The target is an antibiotic biosynthesis monooxygenase from Actinomycetes, possibly a single domain of it. Its binding site spans a helical surface, the flanking loops and part of a strand, and the binder is a helical minibinder of 91 residues.

Target sequence: MSTRRLIDFEVTSDEGAERVNEALVGVFEALAGQRPDGVRLAYWRVTGGRRFHALIELVDEGPNPLMDIPASRALPGLIGSCVDGGYPRPVTVELVGSYGFDV

Starting binder sequence: HELSPGEREEEIRRAKRQVRGKIEKKLDDIKALLDRLERAARSRAQREDVRRFRRRRRALRRRFRRARTLMELYDVFDELSALEAIAKKRQ

Predicted starting complex, target first:
């Protein structure tokens, strides 16, 4: 069983958006290489913008494999430094339905 | 390879111990950082920043003490990491 969380934030500068984007590329490169179980992760960036959205799915009551990836551990600090108000609070969501996602 | 229920419970306990240790270290590191910022503060705005950061650290420490699940602990760790990064920019 899994818990799904959404994260939404807007960075305050174009430079901050590029730094977050570069950090995310590094996180997904590490995930592709290590292929840990128990996590599904997706990030979206509004095209040409400063707003990001994320979906994080973790196995319930289990270790978070993102804690074992240095690039992933560094991400909350970077995001928090790039937004007003600090690190965005995740919102727990329930899947109502899906269609056509074959990634 | 699947874990038995007993192995899963032990894995969870180990993960909780590890992240609690990381949180405790972050709390200590942030305290030391805020003490340095306070000594270096020269303006009302700088002192107000330190007071705001100390209030945030105290709130996160309370959440840490109440946290029961791995998810709650990881959330506290993430927010402490953000606080540390923000405070370091003022150094």
């Amino acid at each position: 069983m899994s818990t799904r969380r959404l994260i939404d934030f807007e960075v305050t500068s174009d430079e901050g958006a590029e730094r977050v984007n570069e950090a995310l590329v590094g996180v997904f490169e590490a995930l592709a290489g290590q292929r840990p179980d128990g996590v599904r992760l997706a990030y979206w960036r509004v095209t040409g913008g400063r707003r990001f959205h994320a979906l994080i799915e973790l196995v319930d009551e289990g270790p978070n494999p993102l804690m074992d990836i240095p690039a992933s551990r560094a991400l909350p600090g970077l995001i928090g430094s790039c937004v007003d108000g600090g690190y965005p609070r995740p919102v727990t969501v329930e899947l109502v339905g899906s269609y056509g996602f074959d990634v | 390879h699947e874990l038995s229920p007993g192995e899963r419970e032990e894995e969870i306990r180990r993960a909780k111990r590890q992240v609690r240790g990381k949180i405790e270290k972050k709390l200590d590191d942030i305290k030391a950082l805020l003490d340095r910022l306070e000594r270096a503060a020269r303006s009302r705005a700088q002192r107000e920043d330190v007071r705001r950061f100390r209030r945030r650290r105290r709130a996160l420490r309370r959440r840490f003490r109440r946290a029961r699940t791995l998810m709650e602990l990881y959330d506290v760790f993430d927010e402490l990491s953000a606080l540390e990064a923000i405070a370091k920019k003022r150094q």

All structures and outcomes here are computed estimates of the interface, and none has been measured experimentally.

At the start, the binder's first helix rests against target Glu61, Pro63 and Met67. Its third helix supplies most of the interface, running from target Thr3 and Arg5 past Asn64, Met67, Pro76 and Tyr87 to Gly80 and Ser81. Each mutant is built on, and compared with, the best design so far, called the template.

## Mutant 1: positions 12 and 82

With isoleucine 12 to histidine and alanine 82 to methionine, computed binding goes down sharply. In the template, Ile12 lies against target Glu61 and Ala82 against target Tyr87. The mutant has no reliable bound model, so crowding by the longer methionine and a poor fit of the more polar histidine both remain possible.

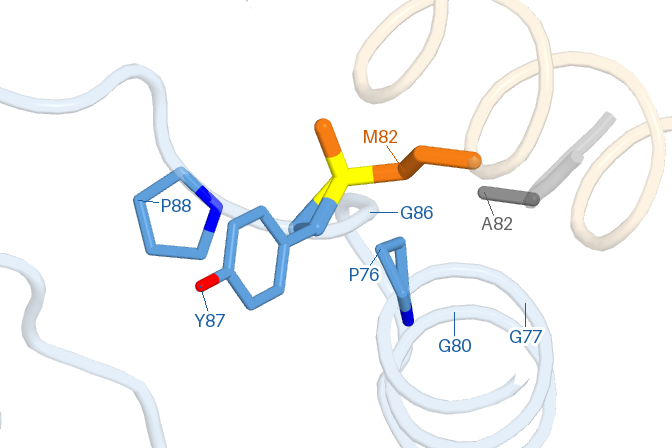
Binder alanine 82 to methionine near target Pro76 and Tyr87, with the old side chain gray, the new one orange and target residues blue. In every panel, a dashed line is a polar contact in that particular model; the text counts only contacts that most of the models share.

## Mutant 2: positions 74 and 77

Tyrosine 74 to leucine and phenylalanine 77 to tyrosine send computed binding far down. Both original rings cover target Met67, and binder Tyr74 also hydrogen-bonds to the backbone of target Asn64. The mutant cannot be placed with confidence. Leucine may cover too little surface, or the added hydroxyl at 77 may suit a nonpolar contact poorly.

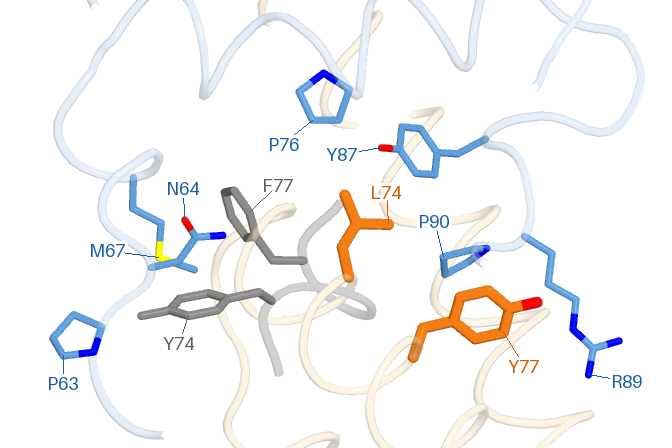
Binder tyrosine 74 to leucine and phenylalanine 77 to tyrosine, with target Asn64, Met67 and Pro76.

## Mutant 3: positions 79 and 81

After glutamate 79 to tryptophan and serine 81 to aspartate, computed binding goes down steeply. Template Glu79 forms a salt bridge with target Arg89, while binder Ser81 only grazes target Gly77. No dependable complex emerges. Losing the charge pair, adding a large ring or placing a carboxylate against the target helix could each contribute.

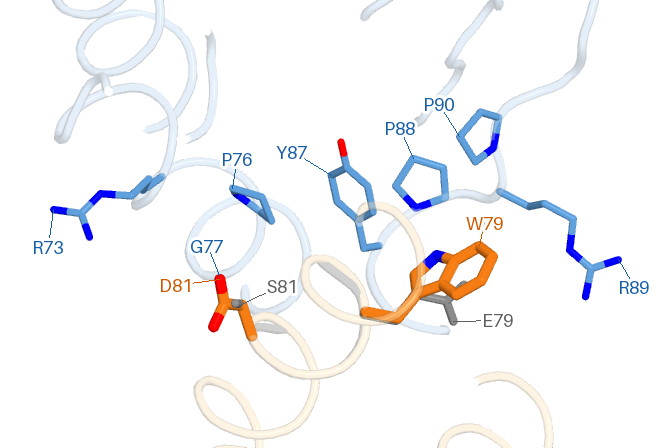
Binder glutamate 79 to tryptophan and serine 81 to aspartate, with target Gly77, Tyr87 and Arg89.

## Mutant 4: positions 74 and 86

This mutant carries tyrosine 74 to aspartate and isoleucine 86 to leucine, and computed binding goes down greatly. Binder Asp74 still meets target Met67 but loses the packing and hydrogen bond with target Asn64. Binder Lys22 also leaves Met67 and sits near the like-charged target Arg73. Because the leucine keeps the contact with target Gly80, the aspartate is the likelier cause.

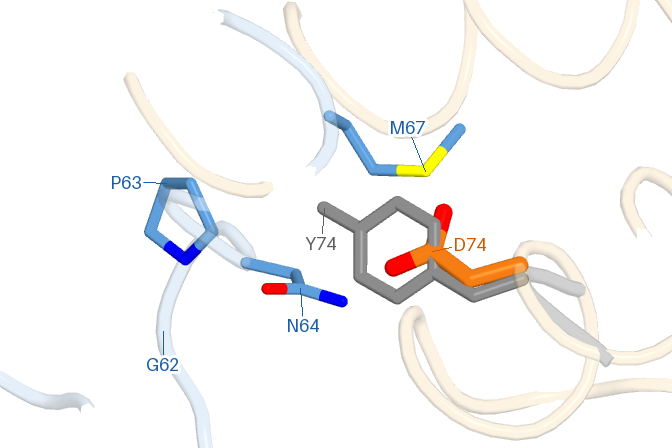
Binder tyrosine 74 to aspartate beside target Pro63, Asn64 and Met67.

## Mutant 5: positions 69, 78 and 85

Threonine 69 to isoleucine, aspartate 78 to asparagine and alanine 85 to glycine are combined, and computed binding goes up. Ile69, in a binder loop, packs against target Glu61, which threonine only brushed. Binder Asn78 keeps the contacts with target Pro76 and Tyr87, while binder Gly85 eases away from target Gly77. A neutral amide may be easier to bury against those rings than a carboxylate, though no mutation is isolated. All three enter the template.

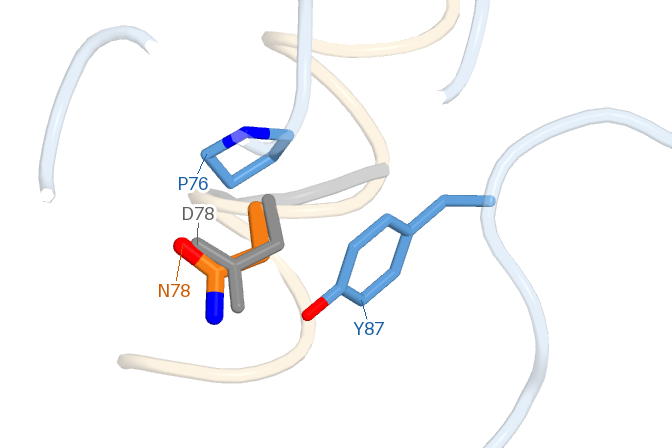
Binder aspartate 78 to asparagine beside target Pro76 and Tyr87.

## Mutant 6: positions 74, 78 and 86

With tyrosine 74 to aspartate, asparagine 78 to valine and isoleucine 86 to arginine, computed binding goes far down. The replaced residues contact target Pro63, Asn64, Met67, Pro76, Gly80 and Tyr87, and the new contacts cannot be modelled reliably. Aspartate at 74 is again a suspect, although the other mutations may add to the loss.

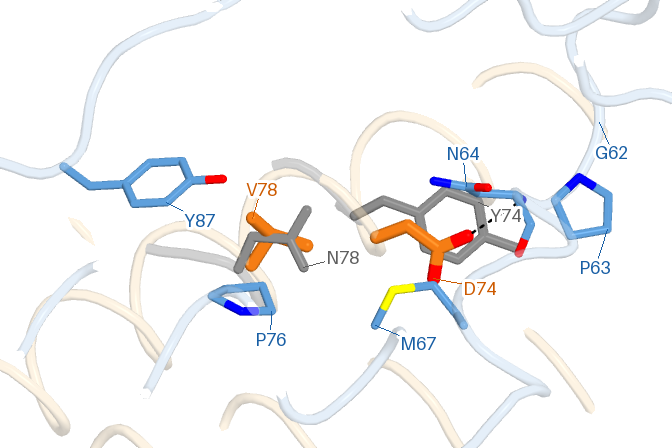
Binder tyrosine 74 to aspartate and asparagine 78 to valine, with target Asn64, Met67, Pro76 and Tyr87.

## Mutant 7: positions 22 and 86

Lysine 22 to phenylalanine and isoleucine 86 to asparagine bring computed binding up. Binder Phe22 keeps the contact with target Met67 and adds target Arg73, plausibly because a neutral ring can lie along an arginine that lysine would repel. Binder Asn86 trades packing on target Gly80 for a hydrogen bond to the backbone of target Gly85. Binder Phe77 now also reaches Arg73, and binder Ser81 meets target Pro76. Both mutations are kept, their separate shares unknown.

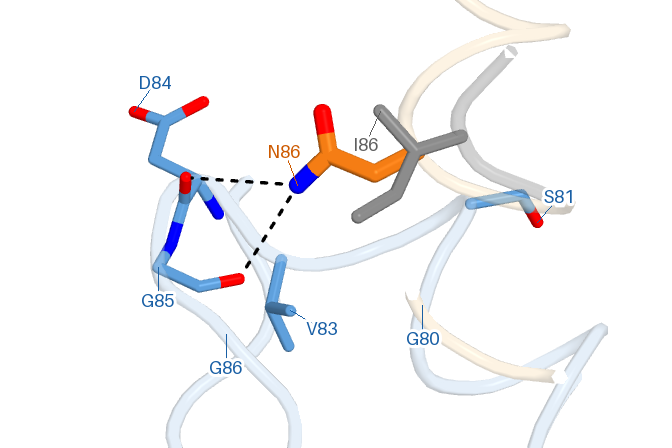
Binder isoleucine 86 to asparagine near target Gly80, Asp84 and Gly85.

## Mutant 8: positions 77 and 85

When phenylalanine 77 to methionine accompanies glycine 85 to asparagine, computed binding goes down sharply. Template Phe77 covers target Met67 and Arg73, and binder Gly85 skims target Gly77, Gly80 and Ser81. The mutant's placement is uncertain. A flexible chain may replace the ring poorly, or asparagine may lack room against the target helix.

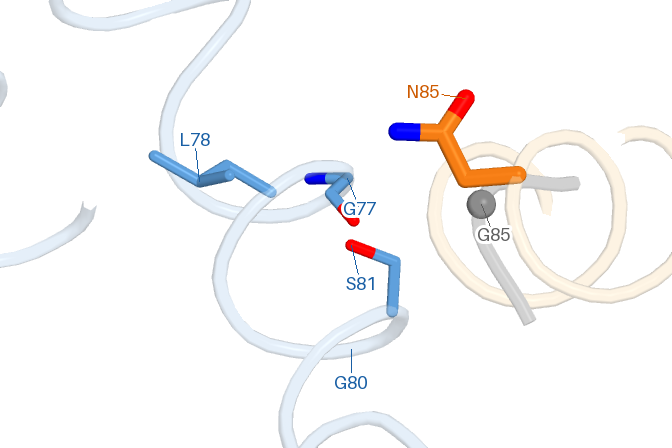
Binder glycine 85 to asparagine facing target Gly77, Gly80 and Ser81.

## Mutant 9: positions 18 and 71

Glutamine 18 to asparagine and methionine 71 to lysine drive computed binding steeply down. Template Gln18 hardly reaches target Asp68, whereas binder Met71 lies against target Thr3, Arg5 and Leu58. There is no trustworthy model of the new complex, but lysine would put a positive charge near that arginine in place of nonpolar packing.

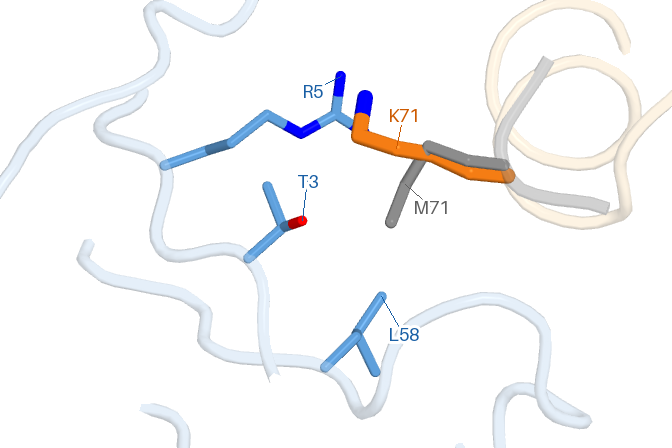
Binder methionine 71 to lysine, overlaid on the template's pose, with target Thr3, Arg5 and Leu58.

## Mutant 10: positions 65 and 89

With arginine 65 to glutamate and lysine 89 to threonine, computed binding goes up. Position 65, in the binder's second helix, has no stable target contact before or after. Binder Thr89 rests on target Ser81, replacing the lysine's salt bridge with target Asp84. Binder Asn86 loses its hydrogen bond, and binder Met71 and Tyr74 lose target Leu58 and Pro63, respectively. These contacts do not explain the gain. Both mutations carry forward.

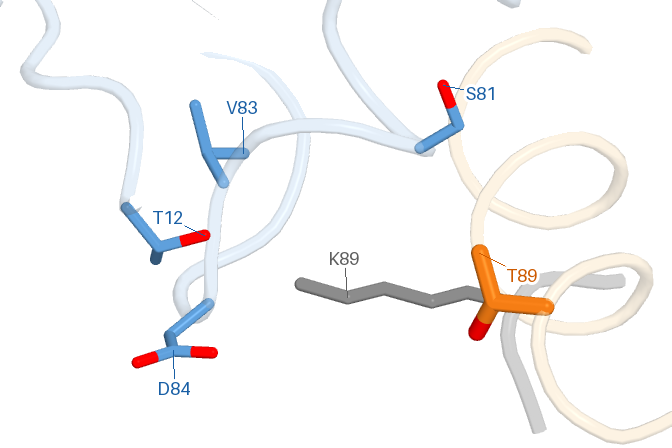
Binder lysine 89 to threonine near target Ser81 and Asp84.

## Mutant 11: positions 82 and 85

Alanine 82 to tryptophan is paired with glycine 85 to alanine, and computed binding goes down greatly. Binder Trp82 spreads beyond target Tyr87 to Ile79, Gly80, Val83, Gly86 and Pro88. Binder Ala85 presses on target Gly77, Gly80 and Ser81, while binder Thr89 loses its contact. Despite the wider contact, the added bulk may prop the end of the third helix away from the target.

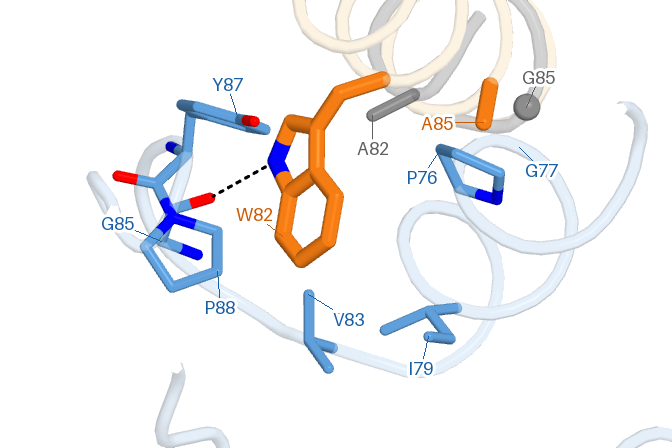
Binder alanine 82 to tryptophan and glycine 85 to alanine, with target Gly77, Ile79, Val83 and Tyr87.

## Mutant 12: positions 78 and 86

After asparagine 78 to methionine and asparagine 86 to isoleucine, computed binding goes down. Binder Met78 keeps target Pro76 but loses target Tyr87, as does binder Glu79. The restored Ile86 packs on target Gly80 again, and binder Met71 regains target Leu58. Poorer coverage of the target tyrosine may outweigh these gains.

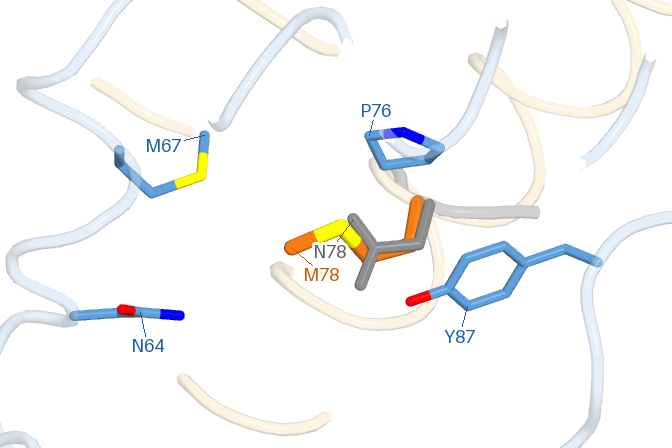
Binder asparagine 78 to methionine with target Met67, Pro76 and Tyr87.

## Mutant 13: positions 77 and 89

Phenylalanine 77 to leucine and threonine 89 to histidine take computed binding far down. Binder Leu77 holds target Met67 but no longer reaches target Arg73. Binder His89 keeps the contact with target Ser81, and binder Tyr74 regains target Pro63. The missing ring is the more evident explanation, though histidine cannot be excluded.

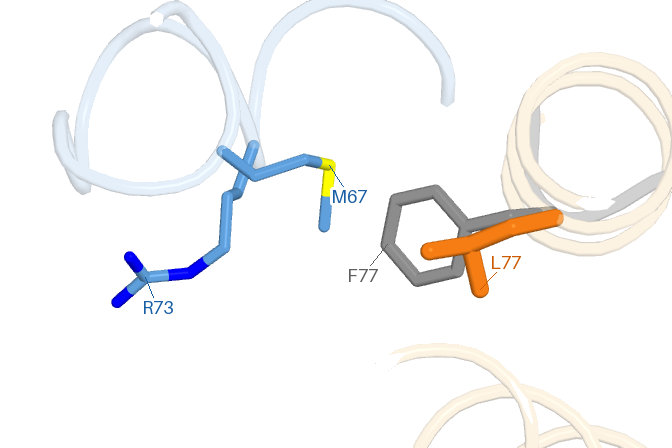
Binder phenylalanine 77 to leucine beside target Met67 and Arg73.

## Mutant 14: positions 11 and 81

With glutamate 11 to leucine and serine 81 to histidine, computed binding goes down. Binder Leu11 sits on target Pro63 as glutamate did. Binder His81 exchanges target Pro76 for Ala74 and Gly77 and hydrogen-bonds to the backbone of target Arg73. Binder Phe22 loses that arginine, which suggests that the larger residue at 81 disturbs nearby packing.

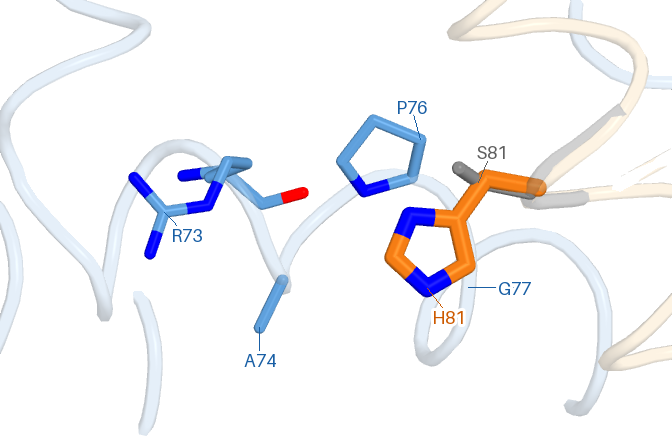
Binder serine 81 to histidine with target Arg73, Ala74, Pro76 and Gly77.

## Mutant 15: positions 78 and 85

Asparagine 78 to phenylalanine comes with glycine 85 to glutamine, and computed binding goes down steeply. Binder Phe78 adds target Met67 to Pro76 and Tyr87, binder Gln85 meets target Gly77, and binder Leu70 gains target Pro63. However, binder Ser81 and Thr89 lose their packing, and binder Arg8 loses its hydrogen bond to the backbone of target Glu61. Such scattered changes suggest that the larger side chains shift the whole binder.

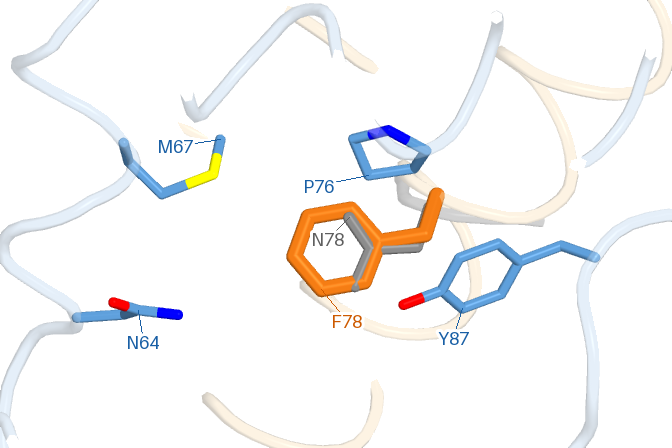
Binder asparagine 78 to phenylalanine with target Met67, Pro76 and Tyr87.

## Mutant 16: positions 22 and 74

Phenylalanine 22 to isoleucine and tyrosine 74 to tryptophan leave computed binding about level. Binder Ile22 only brushes target Met67 and Arg73. Binder Trp74 lacks the tyrosine's hydrogen bond but covers target Asn64, Met67 and now Leu66. Binder Arg8 loses its bond to target Asp60, and binder Glu79 leaves target Tyr87. The broader ring may offset these losses, and the template stays unchanged.

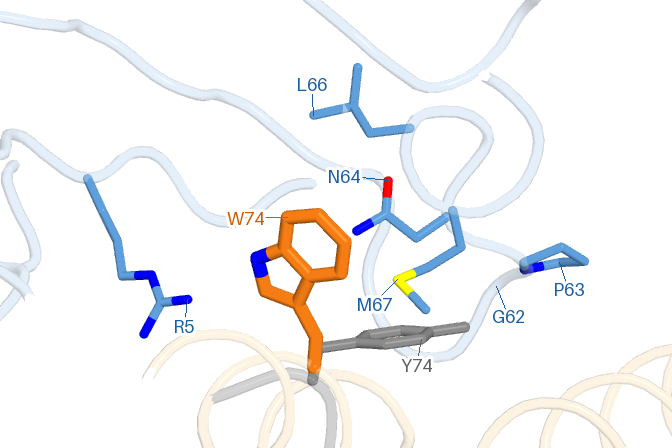
Binder tyrosine 74 to tryptophan beside target Asn64, Leu66 and Met67.

## Mutant 17: positions 12 and 78

With isoleucine 12 to histidine and asparagine 78 to isoleucine, computed binding goes down sharply. Template Ile12 contacts target Glu61, and template Asn78 contacts target Pro76 and Tyr87. The mutant yields no convincing bound arrangement. Histidine at 12 and a beta-branched residue at 78 each appear in earlier large losses, so either could be responsible.

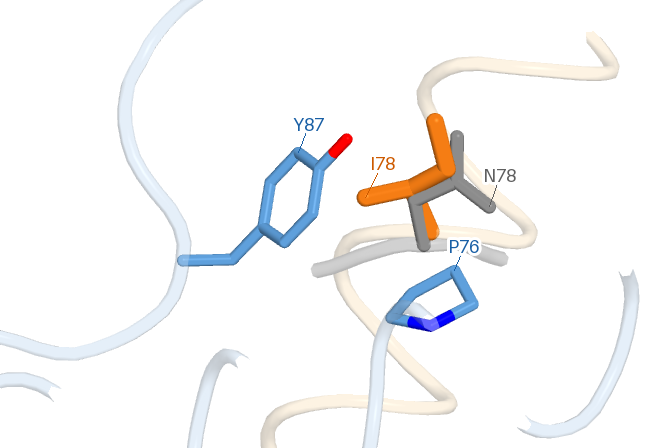
Binder asparagine 78 to isoleucine beside target Pro76 and Tyr87.

## The final design

Mutant 10 is the best design overall, with a confidently predicted interface and computed binding far above the start. It carries the new residues Phe22, Glu65, Ile69, Asn78, Gly85, Asn86 and Thr89.

Final binder sequence: HELSPGEREEEIRRAKRQVRGFIEKKLDDIKALLDRLERAARSRAQREDVRRFRRRRRALRRRFERARILMELYDVFNELSALEGNAKTRQ

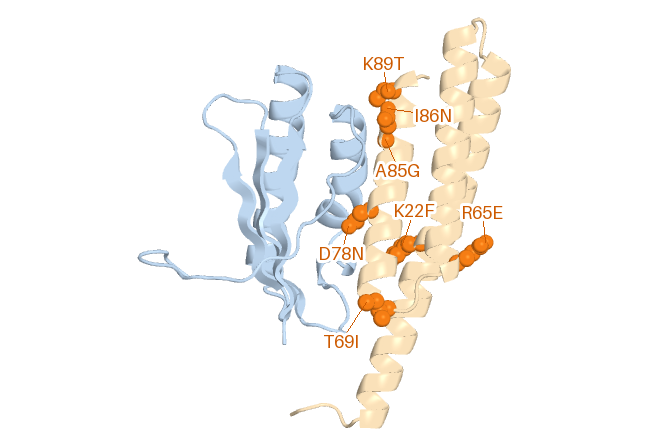
The final complex, with the target pale blue, the binder pale orange and side chains that differ from the start as orange spheres.

## What the predictions favor

The binder's third helix carries the interface, supported by Arg8, Glu11, Ile12 and Ala15 of its first helix along the target loop from Asp60 to Pro63. Every mutant combines mutations, so preferences at single positions are inferences.

Around target Met67 and Arg73, the predictions favor aromatic binder residues: tyrosine or perhaps tryptophan at 74, phenylalanine at 77, and phenylalanine at 22, where isoleucine may also serve. At target Arg5, the best design retains binder Met71 for packing and Asp75 for a salt bridge. Against target Pro76 and Tyr87, neutral, polar asparagine is favored at binder position 78. Further along, the binder does best with small residues, namely Ser81, Ala82, Gly85 and Thr89, which probably let it lie close to the glycine-rich target helix.

The predictions disfavor removing the rings at binder positions 74 and 77, lysine at 71, histidine at 12, hydrophobic replacements at 78, and added bulk at 81, 82 or 85. On this surface, extra contacts from a larger side chain often come with lost contacts elsewhere and lower computed binding.